The target, a bacterial RelA/SpoT domain-containing protein: MMSLREQYEDRYANNLVPAANALEAVINNYLKPFVRVDRVSARAKSVDRFIKKSNKLEGKKKKYTDPLNQIQDQIGARIITYYLSDVKRIEEKILPYFQPIEEKAVVPESNWEFGYFGKHFIMALPNEIIYSASDRDNLPEFFELQIKTLFQHAWAEAEHDLAYKPELGELDGGEMRKLAFTAAQAWGADEIFNELFLKKAAEGEK

The starting binder, a 114-residue nanobody: QVQLQESGGGLVQAGGSLRLSCAASGSSISDDRVGWYRQAPGKQREFVAISRRKYERYAGSVKGRFTISRDNAKNTVYLQMNSLEPEDTAVYYCNVWLKNKQYWGQGTQVTVSA

The two are predicted to dock like this:
Amino acid sequence: MMSLREQYEDRYANNLVPAANALEAVINNYLKPFVRVDRVSARAKSVDRFIKKSNKLEGKKKKYTDPLNQIQDQIGARIITYYLSDVKRIEEKILPYFQPIEEKAVVPESNWEFGYFGKHFIMALPNEIIYSASDRDNLPEFFELQIKTLFQHAWAEAEHDLAYKPELGELDGGEMRKLAFTAAQAWGADEIFNELFLKKAAEGEK
Amino acid sequence: QVQLQESGGGLVQAGGSLRLSCAASGSSISDDRVGWYRQAPGKQREFVAISRRKYERYAGSVKGRFTISRDNAKNTVYLQMNSLEPEDTAVYYCNVWLKNKQYWGQGTQVTVSA
Repeated sequence: MMSLREQYEDRYANNLVPAANALEAVINNYLKPFVRVDRVSARAKSVDRFIKKSNKLEGKKKKYTDPLNQIQDQIGARIITYYLSDVKRIEEKILPYFQPIEEKAVVPESNWEFGYFGKHFIMALPNEIIYSASDRDNLPEFFELQIKTLFQHAWAEAEHDLAYKPELGELDGGEMRKLAFTAAQAWGADEIFNELFLKKAAEGEK
Repeated sequence: QVQLQESGGGLVQAGGSLRLSCAASGSSISDDRVGWYRQAPGKQREFVAISRRKYERYAGSVKGRFTISRDNAKNTVYLQMNSLEPEDTAVYYCNVWLKNKQYWGQGTQVTVSA
């Protein structure tokens, strides 16, 4: 009997990675005519991250009783845009192809905090990807889509890399304040660049 | 050509129930992803329920009150709506995914009065 890890390792190599590559190509093709899209990427969730997530608790109980069928971000895609207004614009362009079943604006817990900002969706995995897979029953029904700016992406990637170095220990209060400040700088850059872009766009229409 | 026809909408008092139906023609939907979405005036269309084979997923706002089902012999999808609230007022749309195309019905109005 295969363990959860062994089952996911098999799914990862044989199904998730090929599906993620196909998804990336599909999204790139849909977005090809649109400007100010920096890049599209799609990835399968690593085995270690899947196992870690499968062990999460919700209160006193395991959050996932059937992780292979319940964890919705086994495949994740990212669309990186230039400006804040481009996030909404690109969202509107992809809705006909990837109708979301869940969406959220991810923001810090309170209005006076800074941290990760982003737009996340849970989307049905496209049928063309499912039907072209060698084992359709060994693919998840959904994938996670993130649409974010260059600055949101840069901050998230740097913060994630720091969190992935447990041997360096936990950040103390002063270090967490510095991290929050970098988030505020990214937020400020987004606000200012978007404002300046929109001003120039309006003037160019004259 | 695939066509979807919704029925079963109407006016109901809060706490009441309705059953929406979506009859498909032009193709079998037995193995395909089917769903229900709704749109209230001035708002974006939002997810309600989705089903494919054994899998079902519901929006948090309707979980425990709504049930999606299908009858493959009749090529029909259902949405059983119980314990209706005024916030459930919307046009409800049936949706089917076939290959790279999504097919939508015309919608059926559901109005829940206080």

The nanobody began on a mixed surface of the target. Strand residues Ile101, Ala124 and Phe142 offered a hydrophobic patch, with Gln99 and acidic Glu141 in nearby loops and a helical stretch from Asn127 to Tyr131 alongside. All three binding loops, CDR1 to CDR3, made contact. Residues are numbered sequentially along each chain, not by an antibody scheme. Every structure and binding outcome here was computed, not measured.

The first design tried R57H in CDR2. The binder's Arg57 had hydrogen-bonded to the target's Gln72, packed against Ile101 and formed a salt bridge with Glu102. By the model, binding was about as likely as before. His57 traded those contacts for packing on Phe142, which may have offset the loss. The starting sequence remained the working design, the baseline for comparison.

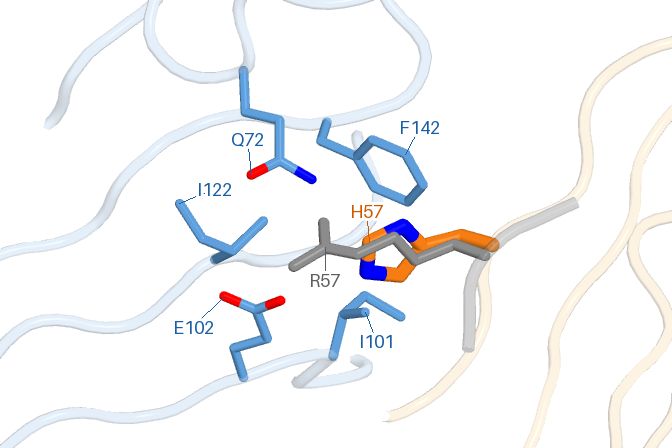
R57H near Gln72, Ile101, Glu102 and Phe142, with the old side chain gray, the new one orange and target residues blue. Here and below, any dashes link polar atoms that lie close in one sampled model; some don't hold up in repeat predictions, and the text doesn't count them.

L98T changed a CDR3 leucine that had no consistent contact with the target. The predicted chance of binding hardly moved. Thr98 hydrogen-bonded to the target's Asn127, but through its backbone, so the new side chain seemed to add little. The swap was dropped.

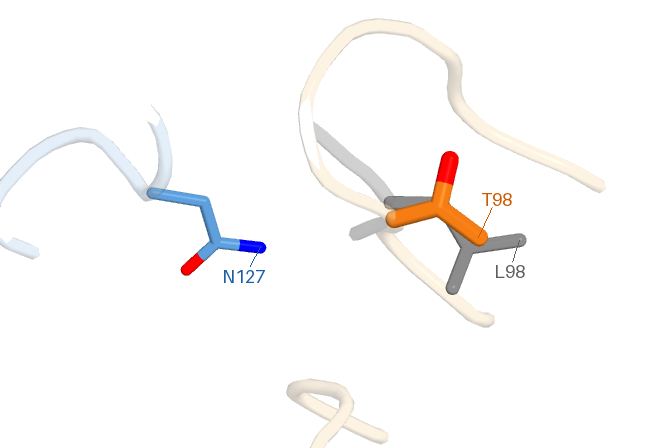
L98T beside the target's Asn127.

Next came R52K in CDR2, where arginine lay against the target's Ile130 and formed a salt bridge with Glu141. The model judged this design less likely to bind, and it could not place the binder with confidence, leaving no new contacts to trust. Lysine keeps the charge, so arginine's reach or its flat, hydrogen-bonding tip probably mattered too. Arg52 stayed.

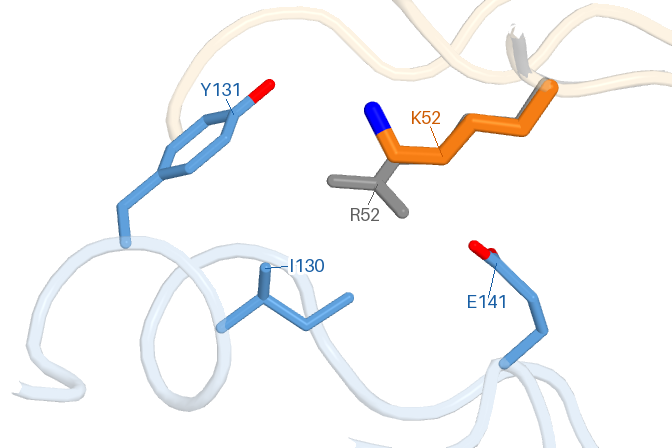
R52K laid onto the earlier design's pose, near the target's Ile130, Tyr131 and Glu141.

Y55K replaced a CDR2 tyrosine that rested on the target's Glu141 and Phe142. Binding became more likely in the model, and this became the working design. Lys55 touched only Glu141. No salt bridge appeared at this stage, but a positive charge beside that acid plausibly suited the site better than an aromatic ring.

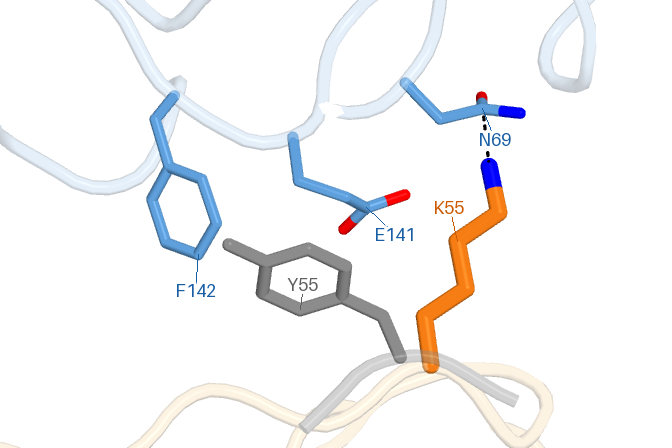
Y55K with the target's Asn69, Glu141 and Phe142.

R57H was then tried on this background, where Arg57 hydrogen-bonded to the target's Gln72 and packed on Ile101 and Phe142. The design was predicted to be more likely to bind, and His57 was carried forward. It preserved those contacts, while the binder's Asn100 gained a hydrogen bond to the backbone of Glu128. Arginine had already lost its Glu102 salt bridge here, so replacing it may have cost less than before.

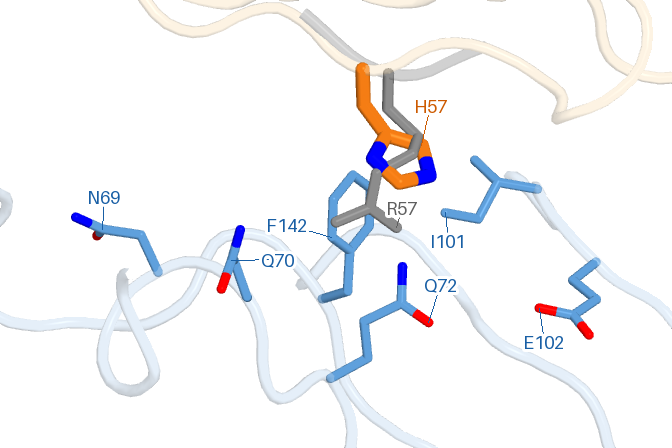
R57H among the target's Gln72, Ile101, Glu102 and Phe142.

R52F+N100H changed two loops at once. Arg52 had contacted the target's Ile130 and paired with Glu141, while Asn100 in CDR3 had hydrogen-bonded to Glu128. The model rated the pair far less likely to bind. Phe52 and His100 still touched Ile130 and Glu128 respectively, but their polar links were gone, as was the salt bridge from the binder's Arg33 to Glu141. Leaving that acid short of partners was a likely cost, though neither swap was tested alone. Both were discarded.

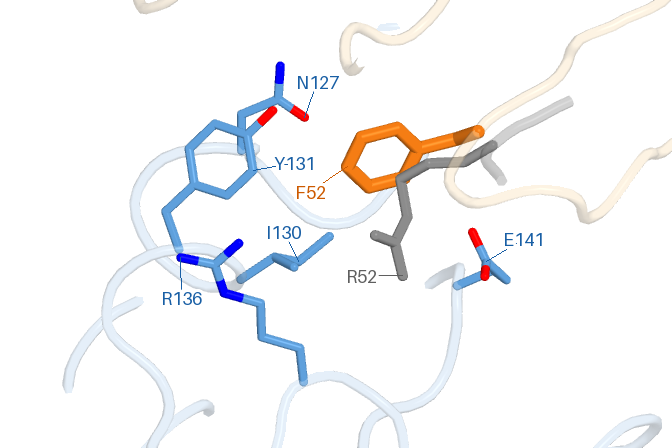
R52F near the target's Ile130, Tyr131, Arg136 and Glu141.

H57N altered the histidine that hydrogen-bonded to the target's Gln72 and lay against Ile101 and Phe142. This made binding less likely by the model, so histidine stayed. Asn57 retained only Phe142, and was perhaps too small to span the polar and hydrophobic partners together.

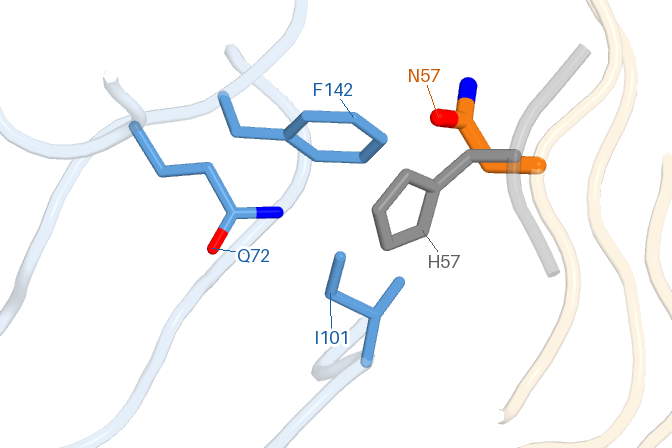
H57N with the target's Gln72, Ile101 and Phe142.

In CDR3, W97Q replaced a tryptophan that packed against the target's Tyr97, Gln99 and Asn127 and made a backbone hydrogen bond to Asn127. The resulting design was far more likely to bind, by the model, and took over as the working design.

The binder's Gln97 hydrogen-bonded to the backbone of the target's Tyr97. CDR1 contacts shifted too: Arg33 now packed on Gln99 and bonded to it through its backbone, and the backbone of Asp31 bonded to Tyr131. Hydrogen bonds from Asp32 to Tyr131, Arg33 to Asn127 and Asn100 to the Glu128 backbone disappeared. Removing the bulky ring may have let the loops settle better, though the contacts alone do not explain so large a gain.

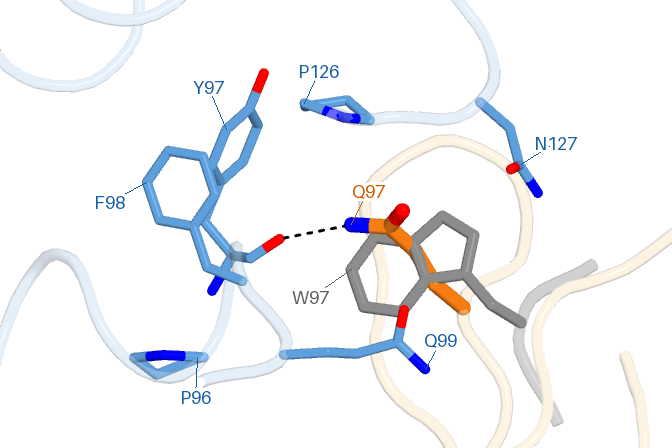
W97Q among the target's Tyr97, Gln99, Pro126 and Asn127.

N100D put an acid where the binder's asparagine hydrogen-bonded to the target's Glu128. The model found binding neither more nor less likely. Asp100 touched Tyr30 instead, as might be expected of one negative charge avoiding another. The lost hydrogen bond was apparently replaceable, and the working design stood.

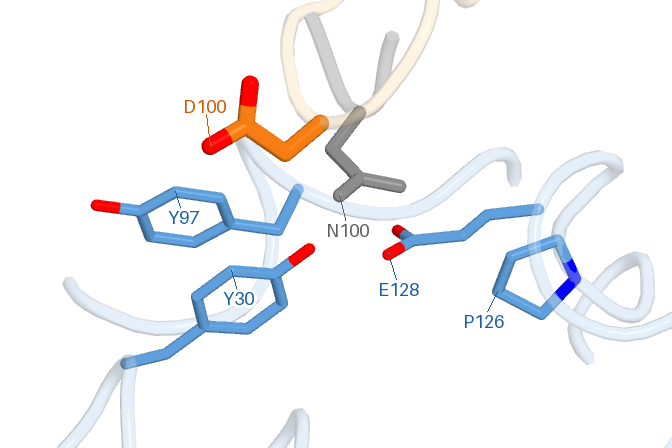
N100D near the target's Tyr30, Pro126 and Glu128.

N95T+K99L changed two more CDR3 residues. Asn95 had hydrogen-bonded to the target's Gln99, while Lys99 only grazed Glu128. Together they left the design less likely to bind in the model and were not kept. Thr95 only brushed Gln99, and Leu99 made glancing contact with Asn127 and Glu128. The binder's Arg33 gained a hydrogen bond to Asn127 but lost its backbone bond to Gln99. A looser hold on Gln99 could explain the drop, as could removing a positive charge near Glu128.

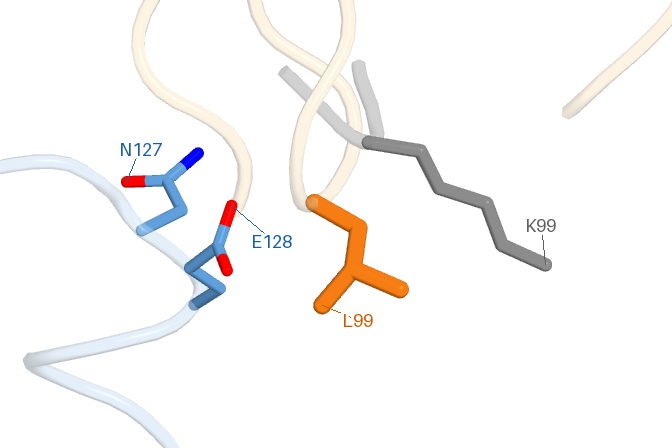
K99L beside the target's Asn127 and Glu128.

Q102N shortened a CDR3 glutamine that lay along the target's Pro96, Tyr97, Phe98 and Gln99. Binding was predicted to be just about as likely. Asn102 hydrogen-bonded to the backbones of Pro96 and Phe98, and the binder's Gln97 reached the backbone of Asn127. The new bonds may simply have balanced the lost packing, and the swap was left behind.

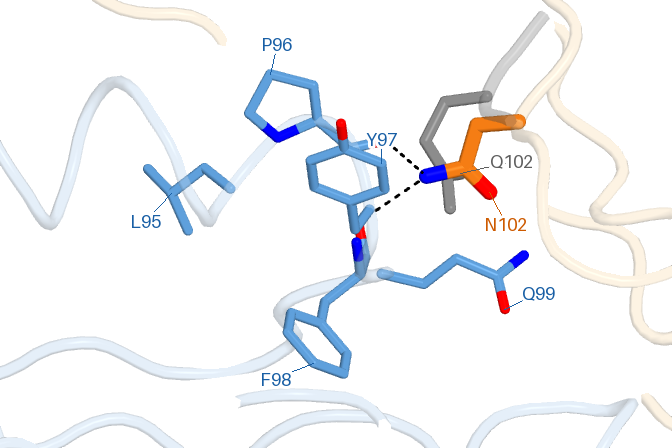
Q102N along the target's Leu95 to Gln99.

I50F+R52Y placed two aromatic rings in CDR2. Ile50 had packed on the target's Gln99 and Phe142, while Arg52 contacted Ile130 and paired with Glu141. By the model, this design was much less likely to bind, and it was set aside. Phe50 touched Ile101 and Phe142, and Tyr52 kept Ile130, but both Arg52's and Arg33's salt bridges to Glu141 vanished. Arg33 also exchanged its backbone bond to Gln99 for a side-chain one. The lost charge pairing echoed the design containing R52F, although crowding at position 50 may have contributed.

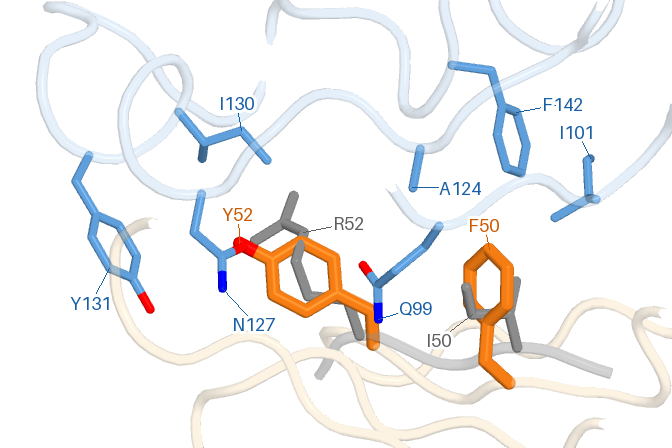
I50F+R52Y near the target's Gln99, Ile101, Ile130 and Phe142.

In D31V+I50M, the first swap changed a CDR1 residue whose backbone bonded to the target's Tyr131, and the second changed the isoleucine against Gln99 and Phe142. The modelled likelihood of binding fell sharply, and neither was kept. Val31 scarcely reached Tyr131, while Met50 spread over Ile101, Ala124 and Phe142. Arg33 lost its backbone bond to Gln99, and Gln97 its bond to the target's Tyr97. The broader hydrophobic contact apparently could not make up for those hydrogen bonds, though the cost could not be assigned to either swap.

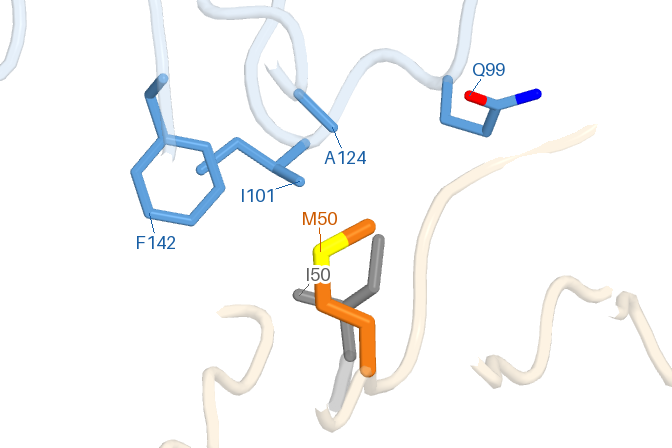
I50M with the target's Gln99, Ile101, Ala124 and Phe142.

G35L added a side chain in CDR1, where glycine had only skimmed the target's Gln99. The model considered the result less likely to bind, so glycine remained. Leu35 packed on Gln99, but the binder's Ile50 lost that contact. Arg33 lost its Glu141 salt bridge and bonded to Gln99 by its side chain instead of its backbone. The space beside glycine was probably needed for its neighbors to fit.

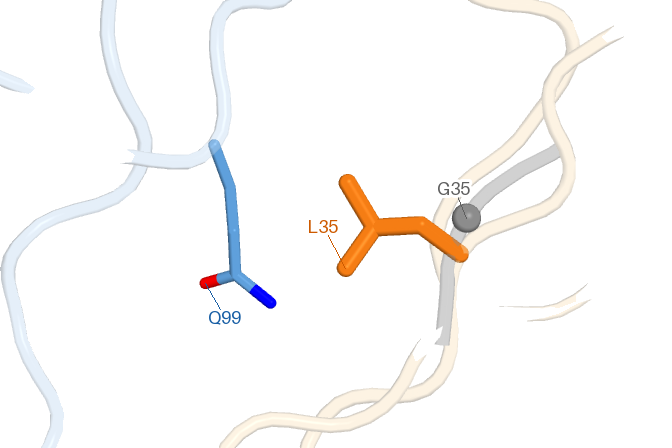
G35L next to the target's Gln99.

N100Y+Q102L changed the CDR3 asparagine bonded to the target's Glu128 and the glutamine lying along Pro96 to Gln99. This pair was more likely to bind, by the model, and was adopted. Tyr100 packed against Val26, Pro126 and Glu128, with backbone hydrogen bonds to Tyr30 and Glu128, while Leu102 rested on Pro96 and Gln99. The binder's Gln97 gained packing on Pro126 and a bond to the Asn127 backbone, and Lys99 bonded to Glu128 through its backbone. More nonpolar surface alongside more hydrogen bonding plausibly seated CDR3 better, though the two swaps were not separated.

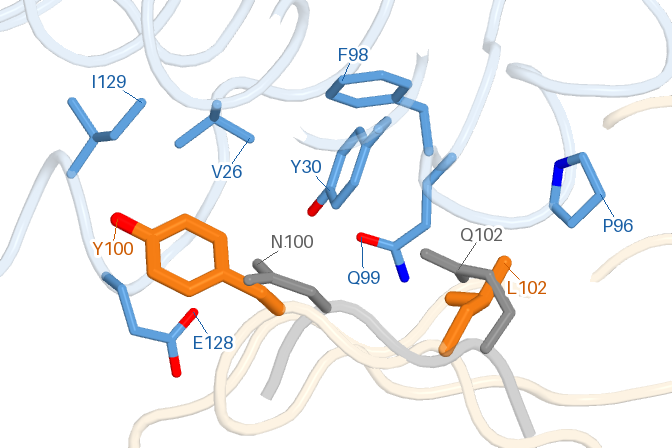
N100Y+Q102L near the target's Val26, Tyr30, Pro96, Gln99 and Glu128.

The best design overall carried Y55K+R57H+W97Q+N100Y+Q102L. It had a confidently predicted interface and was far more likely to bind than the start, by the model.

Its sequence: QVQLQESGGGLVQAGGSLRLSCAASGSSISDDRVGWYRQAPGKQREFVAISRRKKEHYAGSVKGRFTISRDNAKNTVYLQMNSLEPEDTAVYYCNVQLKYKLYWGQGTQVTVSA

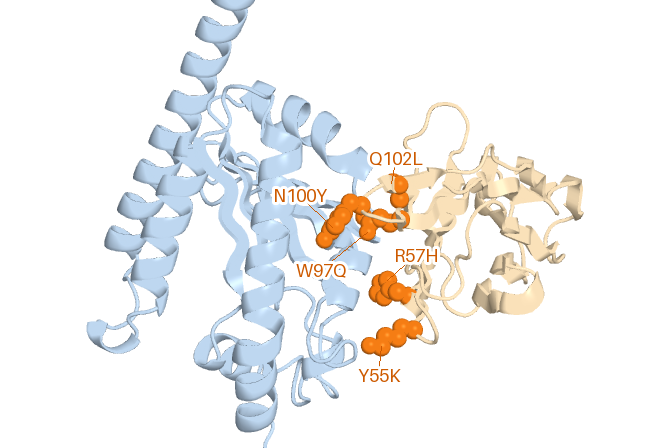
The final complex, with the target pale blue, the binder pale orange and side chains that differ from the start as orange spheres.

For this target, the predictions favor positive charge around Glu141, which formed salt bridges with the binder's Arg33, Arg52 and Lys55 in the final model. Position 52 did best as arginine. Over the target's Ile101 and Phe142, they favor keeping Phe47 and Ile50, with histidine at 57 once Lys55 is present. Around the target's Gln99, they favor room at Gly35 and hydrogen bonds from Asn95 and the Arg33 backbone.

In CDR3, the predictions favor a slim, polar glutamine at 97 that can reach the target's backbone, and the pairing of Tyr100 with Leu102 against Val26, Pro126 and Pro96. They argue against bulk at 35 or 97, shrinking 57 to asparagine, and hydrophobic swaps that give up the Glu141 salt bridges or the hydrogen bonds around Gln99.